Q: How can a binder grip a patch of loops where small polar side chains and exposed backbone mingle with scattered greasy groups? That is the problem posed by halocyanin, from Halobacteria.

The target sequence is MYGGANSDGIYFDPIGLFVEPGETVSFEIVGGSHSATAYHPENPVYAGEIARRIPEGAPPWNTGSLGETGAFRNVAFQTVGTHDYYCIPHKTIPMIGRIVVGEPGGPATKAPNPDGGLPDSERIVEEGAIPHETFASE

The starting minibinder is RRRLFRLRDEGYVELVEDDATGRRARYESRPAVLVTEAQLERTARYARAAGGTVEELPPLPDGRRRYRVHLPFFDGYSYLVVV

Co-folded model of the target and the binder:
Amino acid sequence: MYGGANSDGIYFDPIGLFVEPGETVSFEIVGGSHSATAYHPENPVYAGEIARRIPEGAPPWNTGSLGETGAFRNVAFQTVGTHDYYCIPHKTIPMIGRIVVGEPGGPATKAPNPDGGLPDSERIVEEGAIPHETFASE
Amino acid sequence: RRRLFRLRDEGYVELVEDDATGRRARYESRPAVLVTEAQLERTARYARAAGGTVEELPPLPDGRRRYRVHLPFFDGYSYLVVV
């Protein structure tokens, strides 16, 4: 269960997370003000268009704005495949993450994320969780 | 003496409260992030499209440039980018 940034930076940790279908992820603020928002055309963005980077049929999940240390929102993940997500105010930094539900699949596996680098879905399944610091150092 | 904590490569300390008498001040760190020139340009366009602003601040002691990005998030939210 992860999400948010602290005074050390603006990122999701872990940046890659594997879950089984039906599991719940808690997105918790450890510092700063953030959202965790699925790449879906119905979700908010300040500018541009959002290409879908969650599996077909997956809902446009969005924690909304969280701004207090310890604040959190739970998101249940049912739809199998790769779910990319971003923080609305920090999308261009980028502040992005990836959750693989069950196995890789869907549009996020077909092209690199336009906002920045993310761990491969297969690696996420193999390792379970990829810490931000580990990925950033590569 | 004030204890000033600077996060490595990120953040800055900003006065957020003063007790009217000036005898006590409270400071909070603000998030910061290292970005490339291209990311700064994208971030500036994104912030302005949101109705926010991007303001250049005095550079860091090592010469790196920094900018305050202000956005309509939580009725006003700012963070620092360093190039």

A: It has to cover the greasy groups while satisfying nearby hydrogen-bonding groups. All structures and outcomes here are computed, not measured. Each round is compared with the baseline, the best design so far, and mutations are always in the binder.

Q: What would you expect A to P at position 32 to do to binding?

A: Probably nothing, by prediction. This strand alanine only grazes target G9 and I10, so proline has little contact to lose. Neighboring binder P31 picks up target S7. The baseline stays.

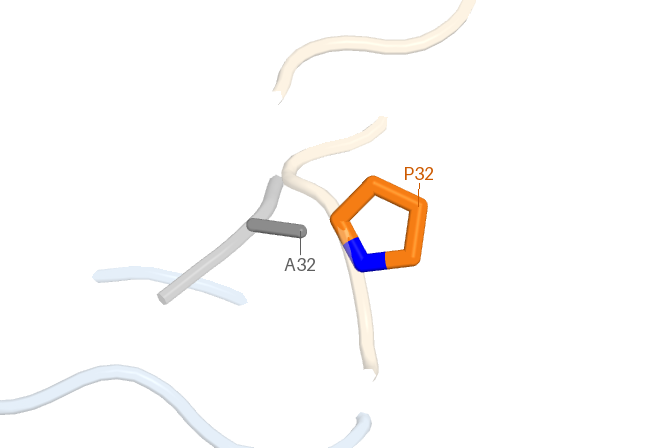
A to P at position 32, with no target residue near enough to draw; close-ups show old side chains in gray, new in orange and target residues in blue. Here and below, any dashes link polar atoms that lie close in one sampled model; the text counts only contacts that most of the models share.

Q: True or false: E to D at position 10 with Y to F at position 79 strengthens binding.

A: False; predicted binding is far weaker, and the binder has no reliable placement. Binder E10 has no stable contact, while Y79, on a strand, lies against target I10, H90 and I93. Losing its hydroxyl may matter, but the pair cannot be separated. Both are dropped.

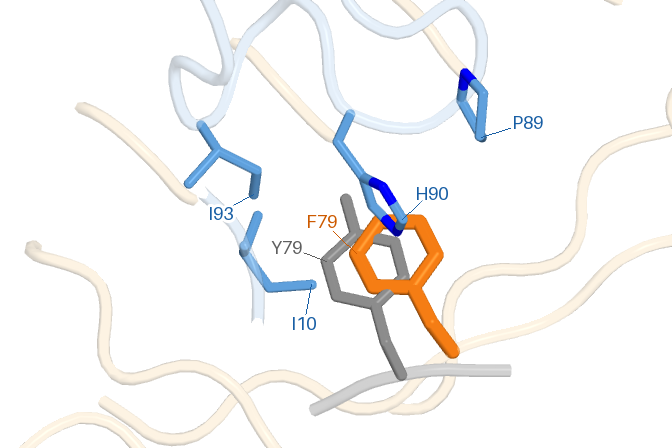
Y to F at position 79, with target I10, P89, H90 and I93.

Q: Is binding impaired by E to H at position 10 with A to D at position 32?

A: No, it is predicted to be preserved. The binder shifts, but neither new side chain holds the target, and the old ones hardly did. Neither is kept.

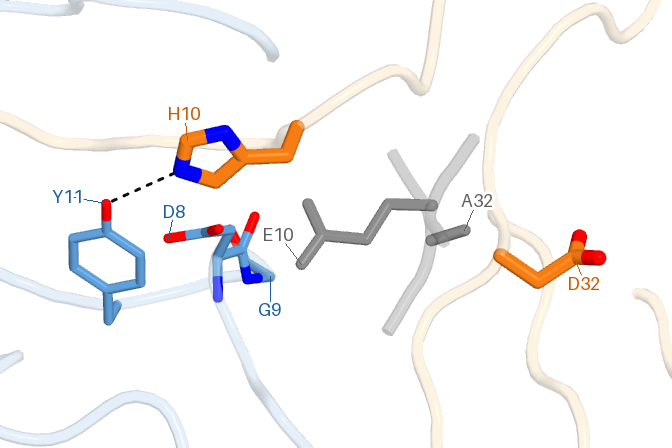
E to H at position 10 and A to D at position 32, with target D8, G9 and Y11.

Q: Does S to T at position 29 with F to K at position 73 hurt binding?

A: Yes, it hurts predicted binding. Binder position 29 makes no lasting contact either way. Loop residue F73 covers target S33, H34, S65 and P89, whereas lysine just brushes target Y46. The binder moves, and its R42 loses a salt bridge to target D115. Both are discarded.

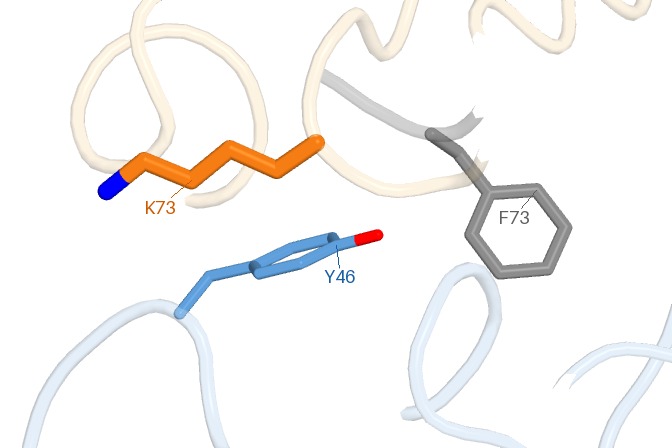
F to K at position 73, with target Y46.

Q: What should F to L at position 73 with F to W at position 74 do?

A: Probably strengthen binding, the predictions say, and this becomes the baseline. Binder F74 lay against target S33, S65, L66 and G67. After a shift, W74 spans target H34, S35, S65, I88 and P89 and hydrogen-bonds to S33, taking over much of F73's territory, while L73 only skims target Y46. A broad ring with an NH donor plausibly suits this partly polar surface, though neither mutation earns the credit alone. The salt bridge is lost here too, so it seems dispensable.

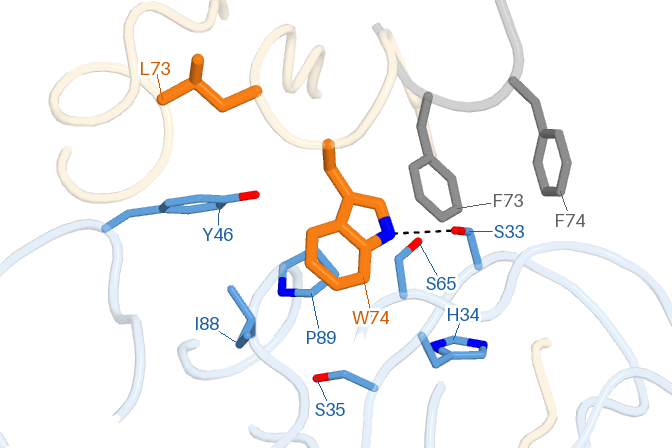
F to L at position 73 and F to W at position 74, with target S33, H34, S35, Y46, S65, I88 and P89.

Q: True or false: Y to D at position 79 strengthens binding.

A: False; modelled binding gets much weaker. Aspartate gives up the packing on target I10, H90 and I93, probably being too short and too charged for those isoleucines. The binder shifts, its W74 and Y77 lose their hydrogen bonds, and new contacts from its E10 to target G9 do not compensate. Tyrosine stays.

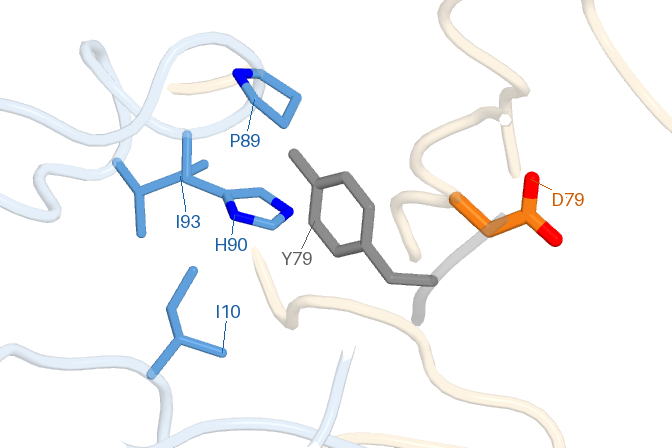
Y to D at position 79, with target I10, P89, H90 and I93.

Q: Is binding impaired by L to V at position 4?

A: No, predicted binding is preserved. This loop position trades faint contact with target S26 and E28 for faint contact with P14. Elsewhere, gains and losses appear to balance, even with binder W74's hydrogen bond gone. The baseline stands.

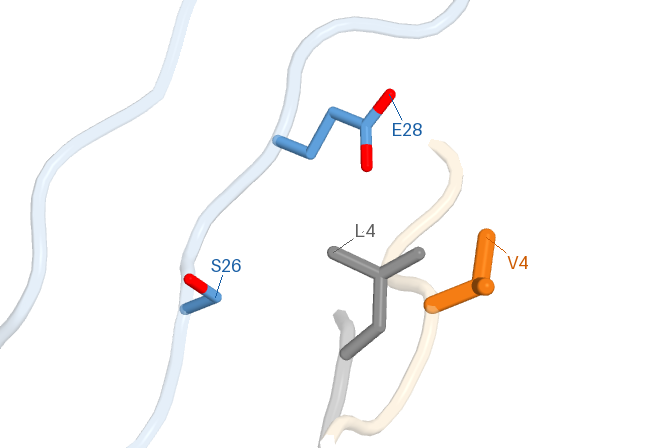
L to V at position 4, with target S26 and E28.

Q: Does G to R at position 11 hurt binding?

A: Yes, it is predicted to hurt. Glycine, in the first helix, sits lightly by target N6 and S7. With arginine the binder lies differently, and the side chain merely grazes target F18 and G128. Its bulk may not fit the earlier arrangement. Glycine stays.

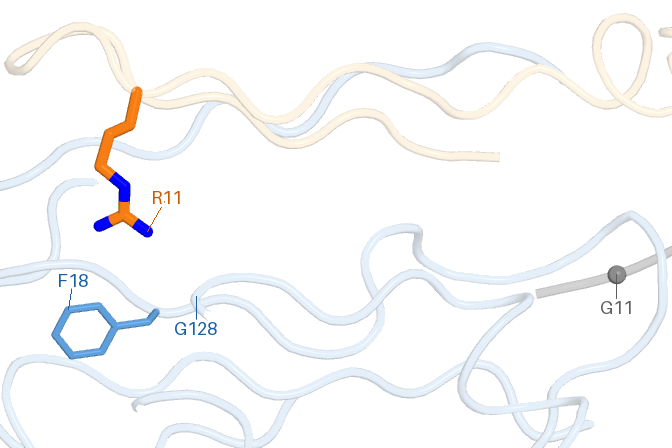
G to R at position 11, with target F18 and G128.

Q: What would you expect from Y to R at position 79?

A: Probably far weaker binding, with no dependable placement predicted. Arginine is long enough, but presumably a flexible, charged chain cannot replace a ring against target I10, H90 and I93. It is rejected.

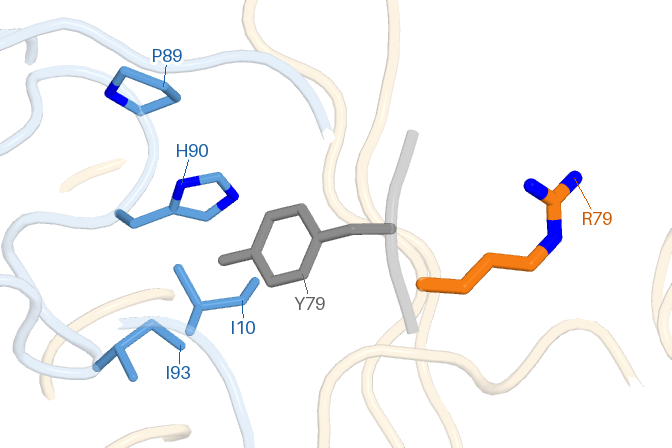
Y to R at position 79, with target I10, P89, H90 and I93.

Q: True or false: L to Q at position 71 strengthens binding.

A: False; computed binding falls sharply. Like leucine, glutamine at this strand position contacts target Y46 and P89, and it even adds a hydrogen bond to P89's backbone. But the binder shifts, and its Y77 loses the bond to target H90. Burying an amide against two rings probably costs more than the new bond repays. Leucine stays.

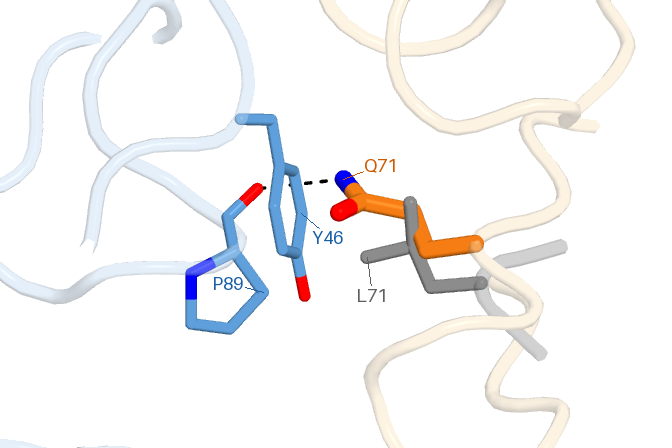
L to Q at position 71, with target Y46 and P89.

Q: Is binding impaired by F to M at position 5 with Y to M at position 46?

A: Yes, severely, in the prediction. Binder Y46, on the second helix, packs against target V45, Y46, A47, K91 and T92 and hydrogen-bonds to I88's backbone; methionine keeps only A47 and T92. Binder M5 retains the backbone bonds to target S26 and E28 while changing some packing partners. The lost tyrosine is the likelier cause, though it is not isolated. Neither is kept.

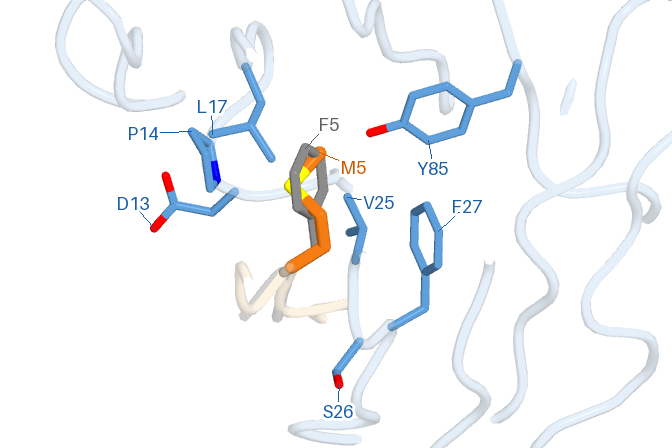
F to M at position 5, with target D13, P14, L17, V25, S26, F27 and Y85.

Q: Does D to H at position 9 with A to Y at position 49 hurt binding?

A: Yes, predicted binding suffers greatly. Binder position 9 exchanges a hydrogen bond to target G32's backbone for backbone bonds with S7, D8 and G9, plus nearby packing. Binder Y49 rests on target A47, which alanine only brushed. These added contacts do not explain the decline. Both are dropped.

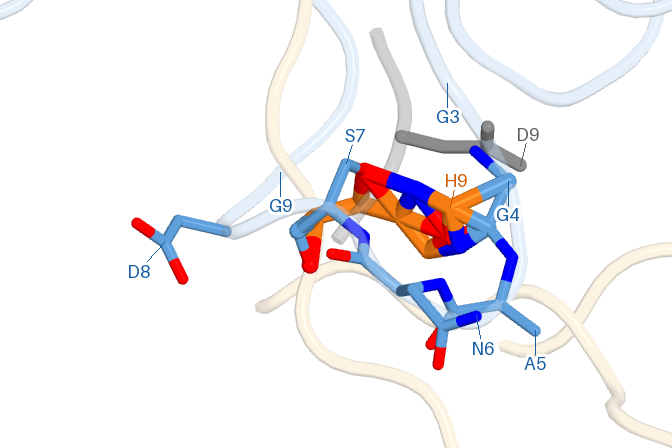
D to H at position 9, with the target stretch from G3 to G9.

Q: What should R to S at position 2 do?

A: Probably weaken binding, according to the prediction. Arginine, near the chain's start, leans on target T24; serine makes no stable contact. The binder shifts, gaining some contacts but losing those of its L71 with target Y46 and its Y77 with target S33, along with W74's hydrogen bond. The harm may be indirect. Arginine stays.

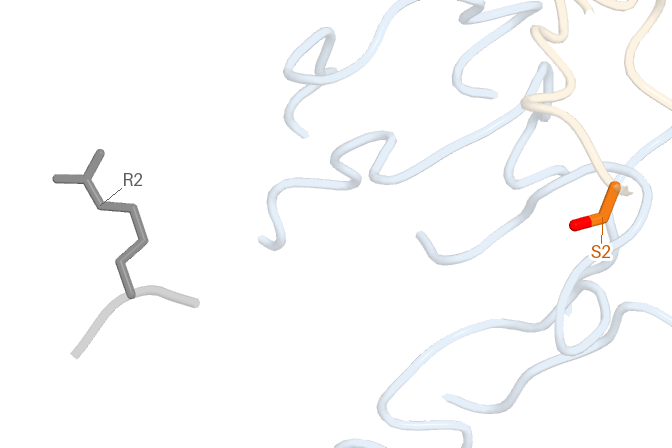
R to S at position 2, with no target residue near enough to draw.

Q: True or false: R to Q at position 42 strengthens binding.

A: False; predicted binding gets weaker. Both side chains pack on target T92 from the second helix, but only arginine hydrogen-bonds to its backbone, and the binder shifts. Glutamine may lack the reach. It is not kept.

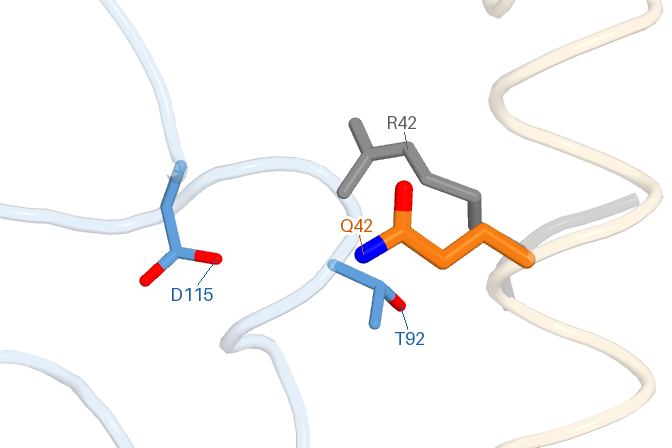
R to Q at position 42, with target T92 and D115.

Q: Is binding impaired by R to L at position 8?

A: No, modelled binding is preserved. In the first helix, arginine hydrogen-bonds to target Y11 and packs on Y11 and V30. The binder shifts and leucine loses all of this, suggesting those contacts contribute little. The baseline stands.

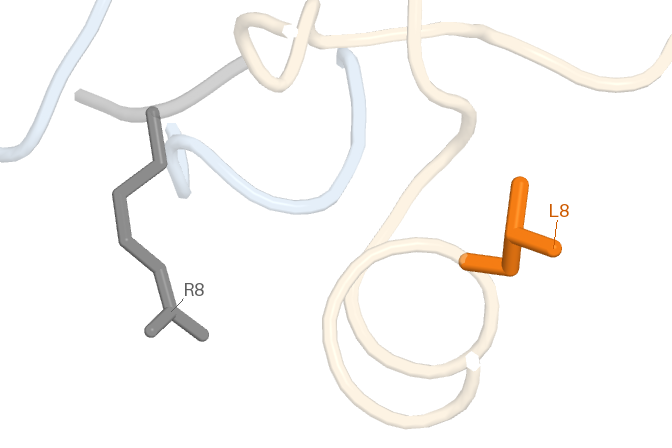
R to L at position 8, with no target residue near enough to draw.

Q: Does Q to Y at position 39 with Y to I at position 46 hurt binding?

A: Yes, predicted binding is far worse, with no trustworthy placement. The second helix gives up both Q39, which bonds to target I93's backbone, and the tyrosine that bonds to target I88's. Either loss could be responsible. Both are discarded.

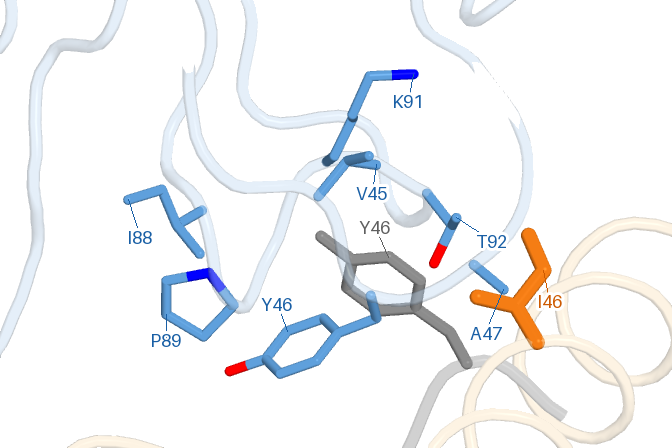
Y to I at position 46, with target V45, Y46, A47, I88, P89, K91 and T92.

Q: What would you expect from V to A at position 33?

A: Probably stronger binding, by prediction, making this the new baseline. Alanine on this strand keeps valine's packing on target I10 and I93 but leaves G9. The binder shifts, perhaps because the smaller side chain lets it settle more comfortably.

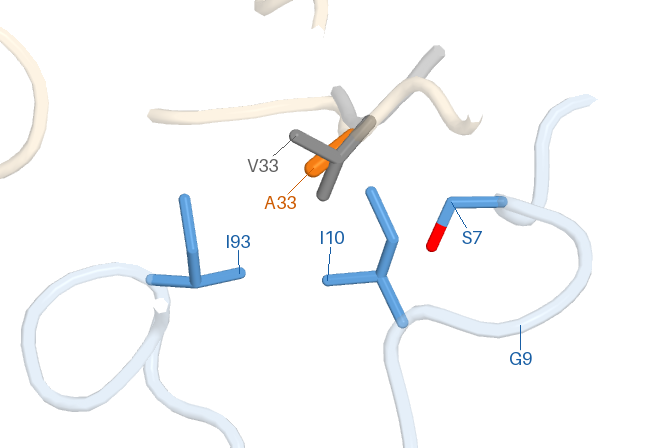
V to A at position 33, with target S7, G9, I10 and I93.

Q: Which design is best overall?

A: That one, carrying A33, L73 and W74. Its predicted binding is far better than the start's, with a confidently modelled interface.

Its sequence is RRRLFRLRDEGYVELVEDDATGRRARYESRPAALVTEAQLERTARYARAAGGTVEELPPLPDGRRRYRVHLPLWDGYSYLVVV

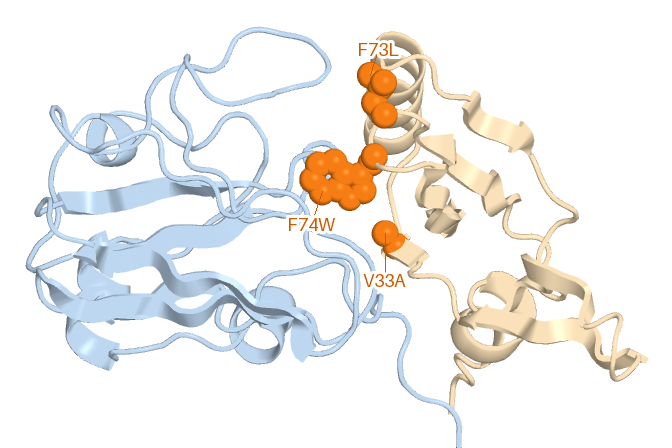
The final complex, with the target pale blue, the binder pale orange and side chains that differ from the start as orange spheres.

Q: What does this target want from a binder?

A: The predictions favor aromatic rings carrying polar groups: binder Y79 against target I10, H90 and I93, W74 bonded to target S33, Y77 bonded to target H90, and binder Y46 across the target's V45 to A47, K91 and T92. Position 77 is never varied, and 46 and 74 change only in pairs, so their individual importance is inferred.

They also favor nonpolar L71 against target Y46 and P89, a small A33 beside the isoleucines, and Q39, R42 and T43 along target T92 and I93. They disfavor charge at binder position 79, an amide at 71, glutamine at 42, arginine at 11 and serine at 2. Extra contacts alone do not assure better predicted binding.